Target, GlcG protein: MGTRRSWLGMVAGDSTAEHEGLEMTLSLETGRRIARFVHGAADRLHLRPLTVVVLDSGGHVVVAERSDFSPIGRFEIARGKAYGALALGMNSRAIMERGELQPQFVASATAALEGRVIPVPGGVLVDDSSGQLVGAVGVSGDTSDNDEAVAMEAIAAAGLKPRGARA
Starting binder, a 67-residue minibinder: DARRERLDRQYEETEEEKAELFAEVREDARRNGIPPEPDSPGSEQTPEQKARLARLLERIVKLAQAR

This is the structural model for those sequences.
Amino acid sequence: MGTRRSWLGMVAGDSTAEHEGLEMTLSLETGRRIARFVHGAADRLHLRPLTVVVLDSGGHVVVAERSDFSPIGRFEIARGKAYGALALGMNSRAIMERGELQPQFVASATAALEGRVIPVPGGVLVDDSSGQLVGAVGVSGDTSDNDEAVAMEAIAAAGLKPRGARA
Amino acid sequence: DARRERLDRQYEETEEEKAELFAEVREDARRNGIPPEPDSPGSEQTPEQKARLARLLERIVKLAQAR
Repeated sequence: MGTRRSWLGMVAGDSTAEHEGLEMTLSLETGRRIARFVHGAADRLHLRPLTVVVLDSGGHVVVAERSDFSPIGRFEIARGKAYGALALGMNSRAIMERGELQPQFVASATAALEGRVIPVPGGVLVDDSSGQLVGAVGVSGDTSDNDEAVAMEAIAAAGLKPRGARA
Repeated sequence: DARRERLDRQYEETEEEKAELFAEVREDARRNGIPPEPDSPGSEQTPEQKARLARLLERIVKLAQAR
């Protein structure tokens, strides 16, 4: 039962025509492409059911998609990976590494952010082509390394730059 | 043009290498009796496999930007 509501919600009418010299923002259309690429990669690689969450730079959800049989808690995990990355300015892998050295900091930051930090790989900051941060992607459902890999690939396939992948 | 066709071919080849790496990791885990756990970091990949994946992802990003 697909509906055109999600498709119609992609049209941001006034989004970019007047912004021809401006940085690209993370539009609904781009967020849906990222999610599509995540699910496509999961199918191609035979991963466990994934949940993907795409946040804009303000930490607000642009897209959230839970594949069939993905447990419902994967939304909170995927969002927490992405949100924590935005809030702390580093991919969730880097937050994990920080927590290995300074576990009290990560625990305190998680509490300050109302639990919206999941400090394992799978939350990836998203830059546009000019290097401006435009959002974050969180993926949960397979091992965290695999979650991160499909997130990074999906971001690149959508024409954006995943942070942590060096030119 | 010829440049775009070369980049598309390189992109597809890199995707195939990545798929082969994922299959290798999955077979290694099966052979070693190590079931992967959701959201667990890195337990199924060797350091060499992690480095190889990182290089493949960097190449994919560069090719995506050049296309």

Where on the target does the binder sit, and how is that known? The site mixes three kinds of surface. Its helices offer basic R44, R74 and K81, acidic D145, D147 and E153, and small or greasy A149, M152, A156 and A157. Strand residues V139 and S140 lead into a loop, G141 to T143. Other loops add H46 to R48, V120, and a stretch from L160 to A167. The binder is two helices joined by a long loop. Every pose and every effect on binding described here is estimated from modeled structures, and no experiment has tested them. The starting design has no confidently modeled pose, and it is the first reference.

### Round 1: positions 19 and 38

Thinking about A19L+P38K for the binder. Worth it?

Prediction: Probably not; binding is predicted to fall, and the reference stays. A19L enlarges a greasy side chain in helix 1, while P38K puts a positive charge in the loop. Neither residue can be placed reliably on the target before or after, so the contacts don't explain the loss.

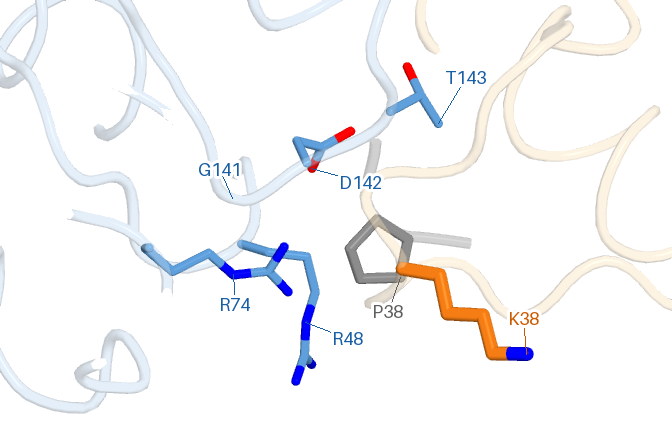
Close-up of P38K, with the old side chain in gray, the new one in orange and the target's R48, R74, G141, D142 and T143 in blue. Throughout, dashed lines are the polar contacts of just the one model drawn; only those that persist from model to model count as bonds in the text.

### Round 2: positions 22 and 42

F22W+G42N: keep or toss, binding-wise?

Prediction: Toss; modeled binding worsens, so the reference is unchanged. F22W swaps one aromatic for a larger one in helix 1, and G42N adds a polar side chain to the loop. The model is unsure of the pose in both versions, leaving the cause open.

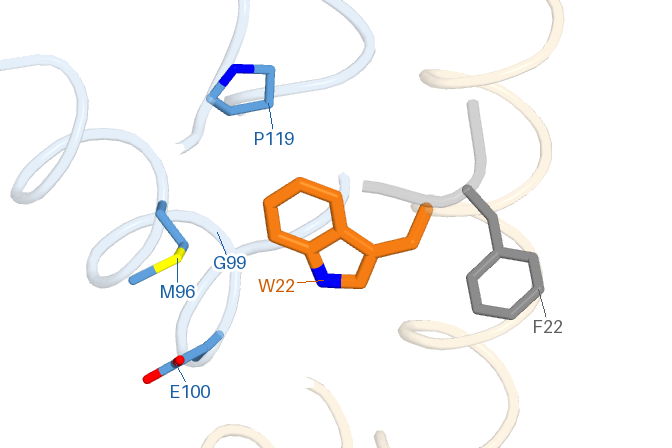
Close-up of F22W, the old binder laid onto the new pose, with target residues M96, G99, E100 and P119.

### Round 3: positions 37 and 41

I'd be much obliged if you could tell me whether E37D+P41Y improves the affinity of this binder for the target.

Prediction: No, affinity is expected to drop, and the reference holds. Both mutations are in the loop: E37D shortens an acid but keeps its charge, and P41Y replaces a proline with a large aromatic. With no dependable pose on either side, no contact can be named as gained or lost.

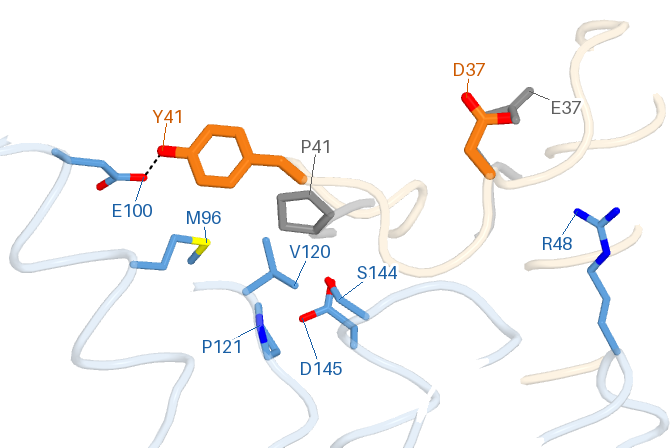
Close-up of P41Y and E37D, with target residues R48, M96, E100, V120, P121, S144 and D145.

### Round 4: positions 39 and 64

Does D39S+A64V impair binding of this binder to the target?

Prediction: Yes, binding is computed to be impaired, and the pair is not carried forward. D39S removes a negative charge from the loop; A64V adds bulk to helix 2. The lost charge could matter at a site with several basic residues, but that is only an inference, since neither pose is trustworthy.

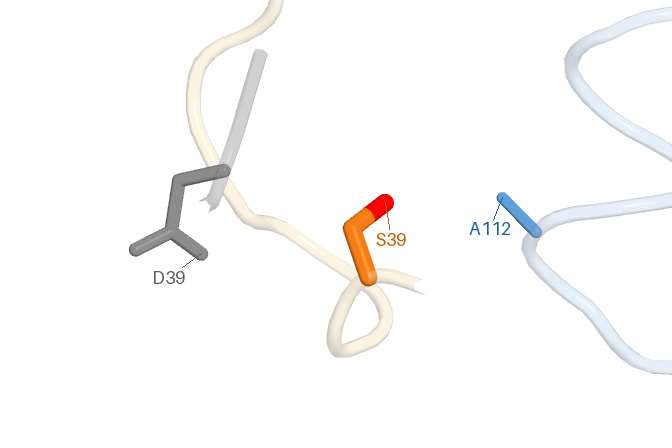
Close-up of D39S, the old binder laid onto the new pose, with target residue A112.

### Round 5: positions 39 and 42

Thinking about D39W+G42K for the binder. Worth it?

Prediction: Probably not; a fall in binding is predicted, and the reference remains. Here the acid at loop position 39 becomes a bulky aromatic, and nearby G42 becomes a positively charged lysine. The contacts are again too uncertain to read, so the blame cannot be divided between the two.

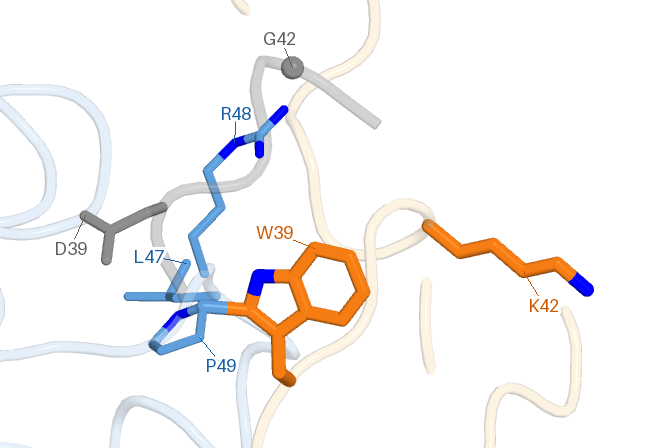
Close-up of D39W and G42K, the old binder laid onto the new pose, with target residues L47, R48 and P49.

### Round 6: positions 22 and 53

F22Y+L53P: keep or toss, binding-wise?

Prediction: Toss; binding is predicted to worsen, and the reference stands. F22Y adds a hydroxyl to an aromatic in helix 1, and L53P puts a proline in helix 2. Proline generally disrupts helices, which may contribute, though no reliable contacts exist to confirm it.

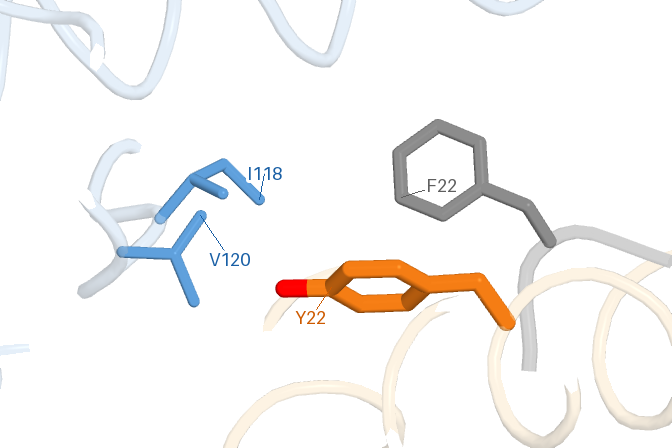
Close-up of F22Y, the old binder laid onto the new pose, with target residues I118 and V120.

### Round 7: positions 18 and 57

I'd be much obliged if you could tell me whether K18L+L57I improves the affinity of this binder for the target.

Prediction: Yes, affinity is predicted to improve by a large margin, and the pair becomes the new reference. Neither old residue had a dependable position. Now L18, in helix 1, lightly touches the target's L45 and E153, while I57, in helix 2, lies against A149 and M152. Greasy I57 suits that greasy surface, a likely part of the gain, but the two mutations are not separated.

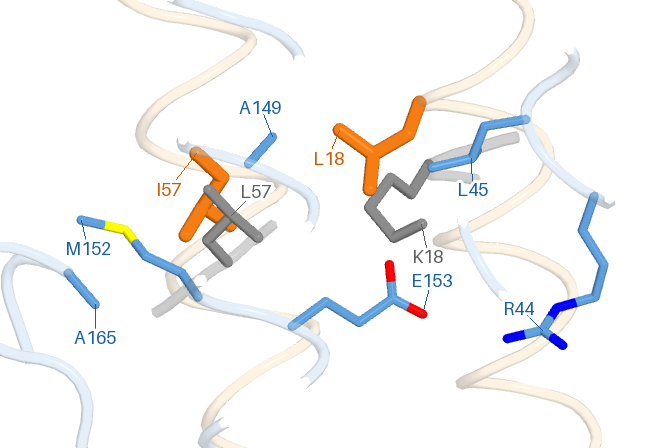
Close-up of L57I and K18L, with target residues R44, L45, A149, M152, E153 and A165.

### Round 8: positions 18 and 40

Does L18I+S40N impair binding of this binder to the target?

Prediction: Yes, the model has binding badly impaired, and the reference is kept. L18 loses its light touch on L45 and E153. In the loop, S40's backbone hydrogen bonds with S144 vanish once N40 replaces it, and L53 also leaves D145. The breadth of the loss suggests that the whole pose is disturbed, though which mutation causes it is unclear.

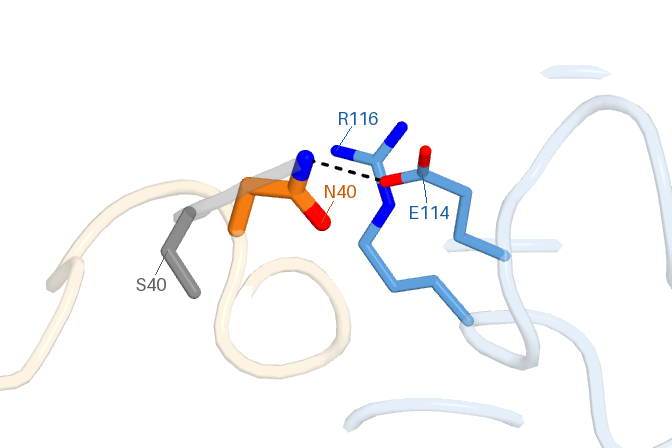
Close-up of S40N, the old binder laid onto the new pose, with target residues E114 and R116.

### Round 9: positions 53 and 64

Thinking about L53V+A64P for the binder. Worth it?

Prediction: Probably not; binding is predicted to fall steeply, and neither mutation is kept. Both sit in helix 2, where L53 lies against D145 and A64 against A156. After the change, neither can be placed with confidence. A helix-disrupting proline at 64 is a plausible culprit, but L53V, which trims a greasy side chain, comes with it.

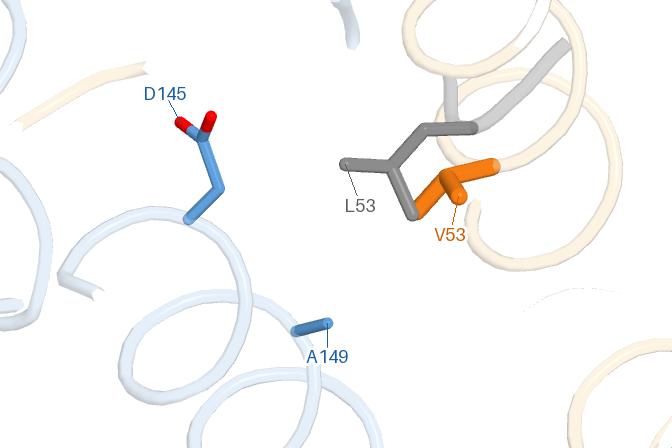
Close-up of L53V, with target residues D145 and A149.

### Round 10: positions 18 and 40

L18F+S40V: keep or toss, binding-wise?

Prediction: Toss; modeled binding worsens greatly, and the reference is retained. F18 gains packing on A149 and E153, F22 reaches A149 and V150, and G42's backbone bonds to D145. V40 keeps the backbone hydrogen bonds with S144. But Y11 loses its hydrogen bond and packing at E153, and E15 loses its packing there. Perhaps the larger F18 crowds them out.

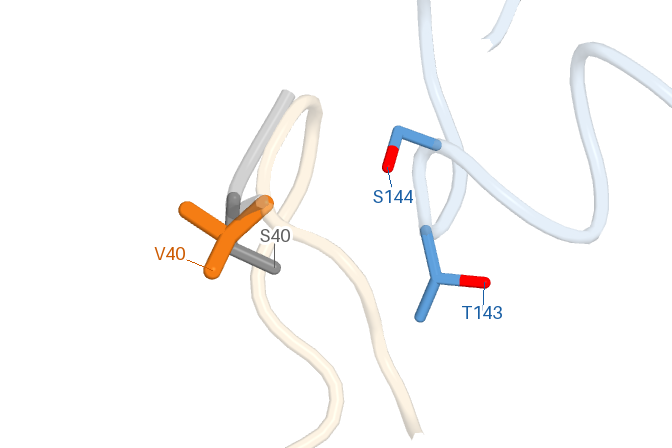
Close-up of S40V, with target residues T143 and S144.

### Round 11: positions 22 and 40

I'd be much obliged if you could tell me whether F22R+S40N improves the affinity of this binder for the target.

Prediction: No, affinity is predicted to drop sharply, and the reference carries on. F22, in helix 1, packs against L45, L47 and N146, while S40's backbone bonds with S144. Neither new residue has a confident position. Charged R22 is probably a poor substitute for an aromatic beside two leucines, though S40N may share the blame.

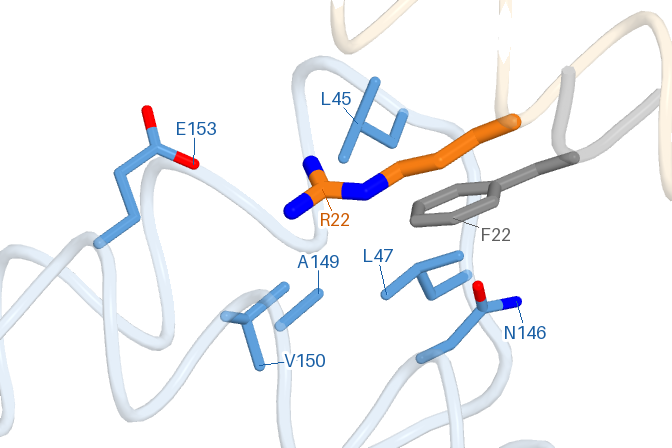
Close-up of F22R, with target residues L45, L47, N146, A149, V150 and E153.

### Round 12: positions 15 and 65

Does E15R+Q65T impair binding of this binder to the target?

Prediction: No; binding is predicted to be left about intact, and the reference is not replaced. In helix 1, E15 has a salt bridge with R44 but sits near like-charged E153. R15 reverses this, pairing with E153 and sitting near R44, which may be why the effect is neutral. R26 gains a side-chain hydrogen bond to L45's backbone, while Y11 loses its contacts with E153 and Q45 its packing on D145. At the end of helix 2, T65 gives up only a faint touch on L160 and K161.

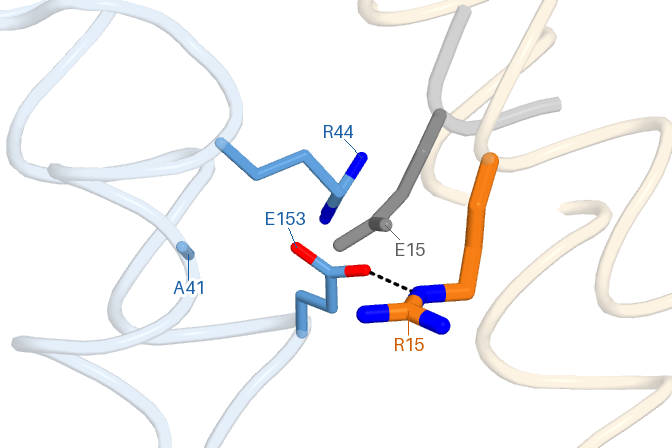
Close-up of E15R, with target residues A41, R44 and E153.

### Round 13: positions 45 and 54

Thinking about Q45S+A54G for the binder. Worth it?

Prediction: Probably, yes. A plain gain in binding is predicted, and the pair joins the reference. In the loop, Q45 packs on D145, whereas the smaller S45 only grazes it. In helix 2, A54 has no lasting contact, and G54 makes slight contact with A167. Such small shifts don't explain the gain.

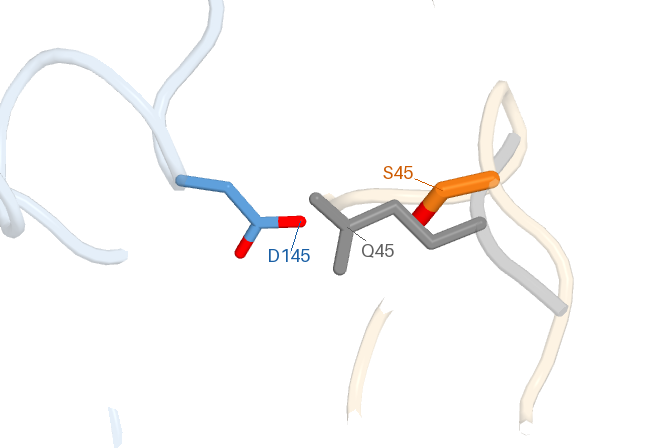
Close-up of Q45S, with target residue D145.

### Round 14: positions 11 and 26

Y11F+R26L: keep or toss, binding-wise?

Prediction: Toss; binding is predicted to worsen greatly, so the reference stays put. Both positions are in helix 1. Y11 hydrogen-bonds to E153 and packs on it; R26 lightly touches L45 and H46. Afterward the pose is no longer confident. F11 lacks the hydroxyl needed for a side-chain hydrogen bond, a likely cost, but R26L also removes a charge.

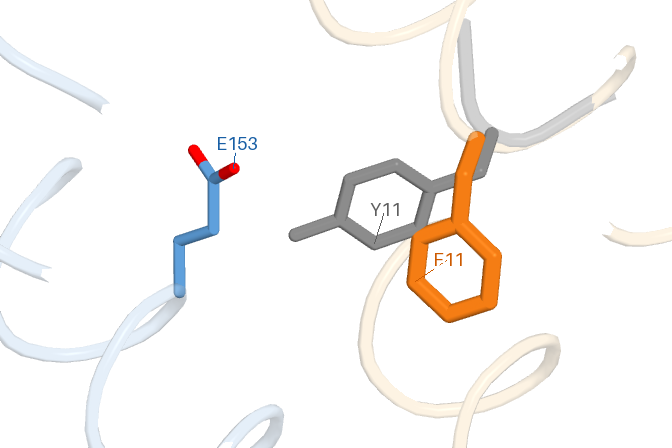
Close-up of Y11F, the variant laid onto the earlier design's pose, with target residue E153.

### Round 15: positions 40 and 57

I'd be much obliged if you could tell me whether S40F+I57M improves the affinity of this binder for the target.

Prediction: No, affinity is predicted to drop a long way, and the reference survives. S40's backbone bonds with S144, and I57 packs on A149, M152 and A165. Both sets of contacts become unreliable. Bulky F40 may fit poorly in this polar stretch, but I57M alters the greasy contact in the same round.

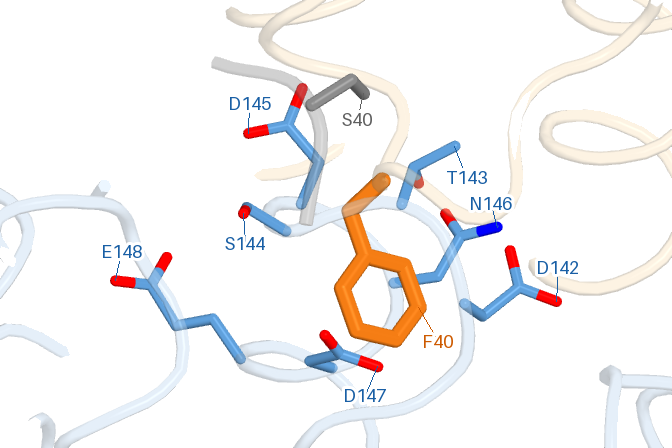
Close-up of S40F, the variant laid onto the earlier design's pose, with target residues D142, T143, S144, D145, N146, D147 and E148.

### Round 16: positions 15 and 44

Does E15D+E44S impair binding of this binder to the target?

Prediction: Yes, binding is predicted to be severely impaired, and the reference is untouched. E15 packs on R44 and E153 and has a salt bridge with R44. Loop residue E44 packs on T143, near like-charged D145. Neither replacement is confidently placed. D15 keeps the charge but is shorter, so it may reach R44 less well; the share due to E44S is unknown.

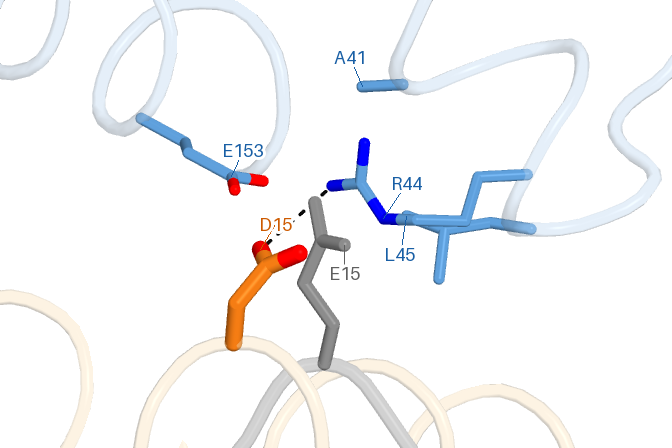
Close-up of E15D, with target residues A41, R44, L45 and E153.

### Round 17: positions 53 and 58

Thinking about L53F+E58R for the binder. Worth it?

Prediction: Probably not; a large fall in binding is predicted, and neither mutation is adopted. Both are in helix 2, and both add contacts: F53 packs on A149 as well as D145, and R58 on A165 and A167 as well as R166. More contact is not better here. One possible reason is that R58 brings a positive charge to R166, where E58 offered an opposite one.

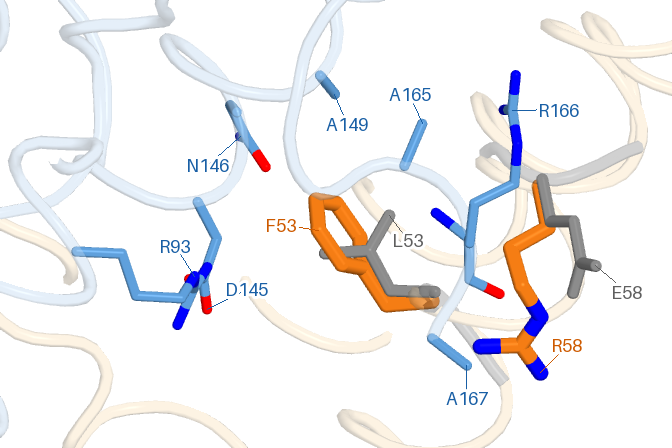
Close-up of E58R and L53F, with target residues R93, D145, N146, A149, A165, R166 and A167.

### The design that remains

Which design ends as the best? It is the reference from round 13, which carries K18L, Q45S, A54G and L57I. It is predicted to bind far better than the start, with a confident modeled interface.

Final binder: DARRERLDRQYEETEEELAELFAEVREDARRNGIPPEPDSPGSESTPEQKARLGRLIERIVKLAQAR

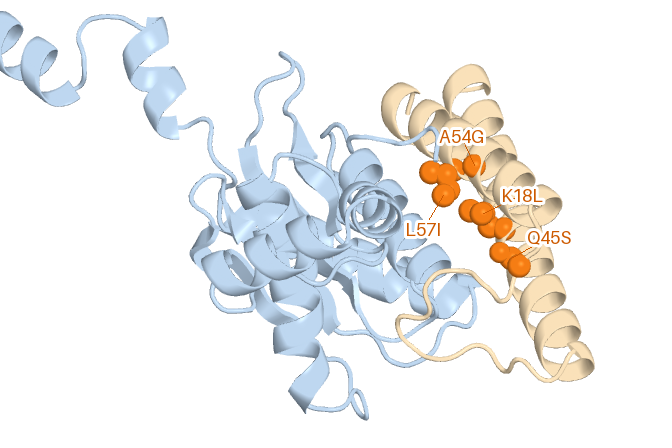
The whole final complex, with the target in pale blue, the binder in pale orange and the side chains that differ from the start as orange spheres.

### What this target wants

What do the predictions favor in a binder for this site? In helix 2, they favor greasy side chains of modest size: I57 on A149, M152 and A165, V61 on M152, A156, P162 and A165, and small A64 on A156. L53 belongs here too, since P, V and F all lose at that position, though always alongside another mutation. E58 beside R166 looks better than arginine, with the same caveat.

In helix 1, the predictions favor L18 over isoleucine or phenylalanine and F22 over W, Y or R, again only from paired mutations. Y11 suits E153 through its hydrogen bond. Position 15 tolerates either E or R, since each finds an opposite charge, but shorter D fares badly when paired with E44S.

In the loop, an acid at 39 is well matched to the target: D39 forms salt bridges with R74 and K81, and both S and W lose there in pairs. S40 is best left alone. Its backbone bonds with S144, yet V40 keeps those bonds and its pair still loses, so the bonds alone are not enough. P38 packs on R48 and R74, where a lysine would bring a like charge.

What is best avoided? The predictions warn against proline within helix 2, and against judging a mutation by the number of contacts it adds. The gain from Q45S+A54G remains unexplained, so it is better taken as a result than as a rule.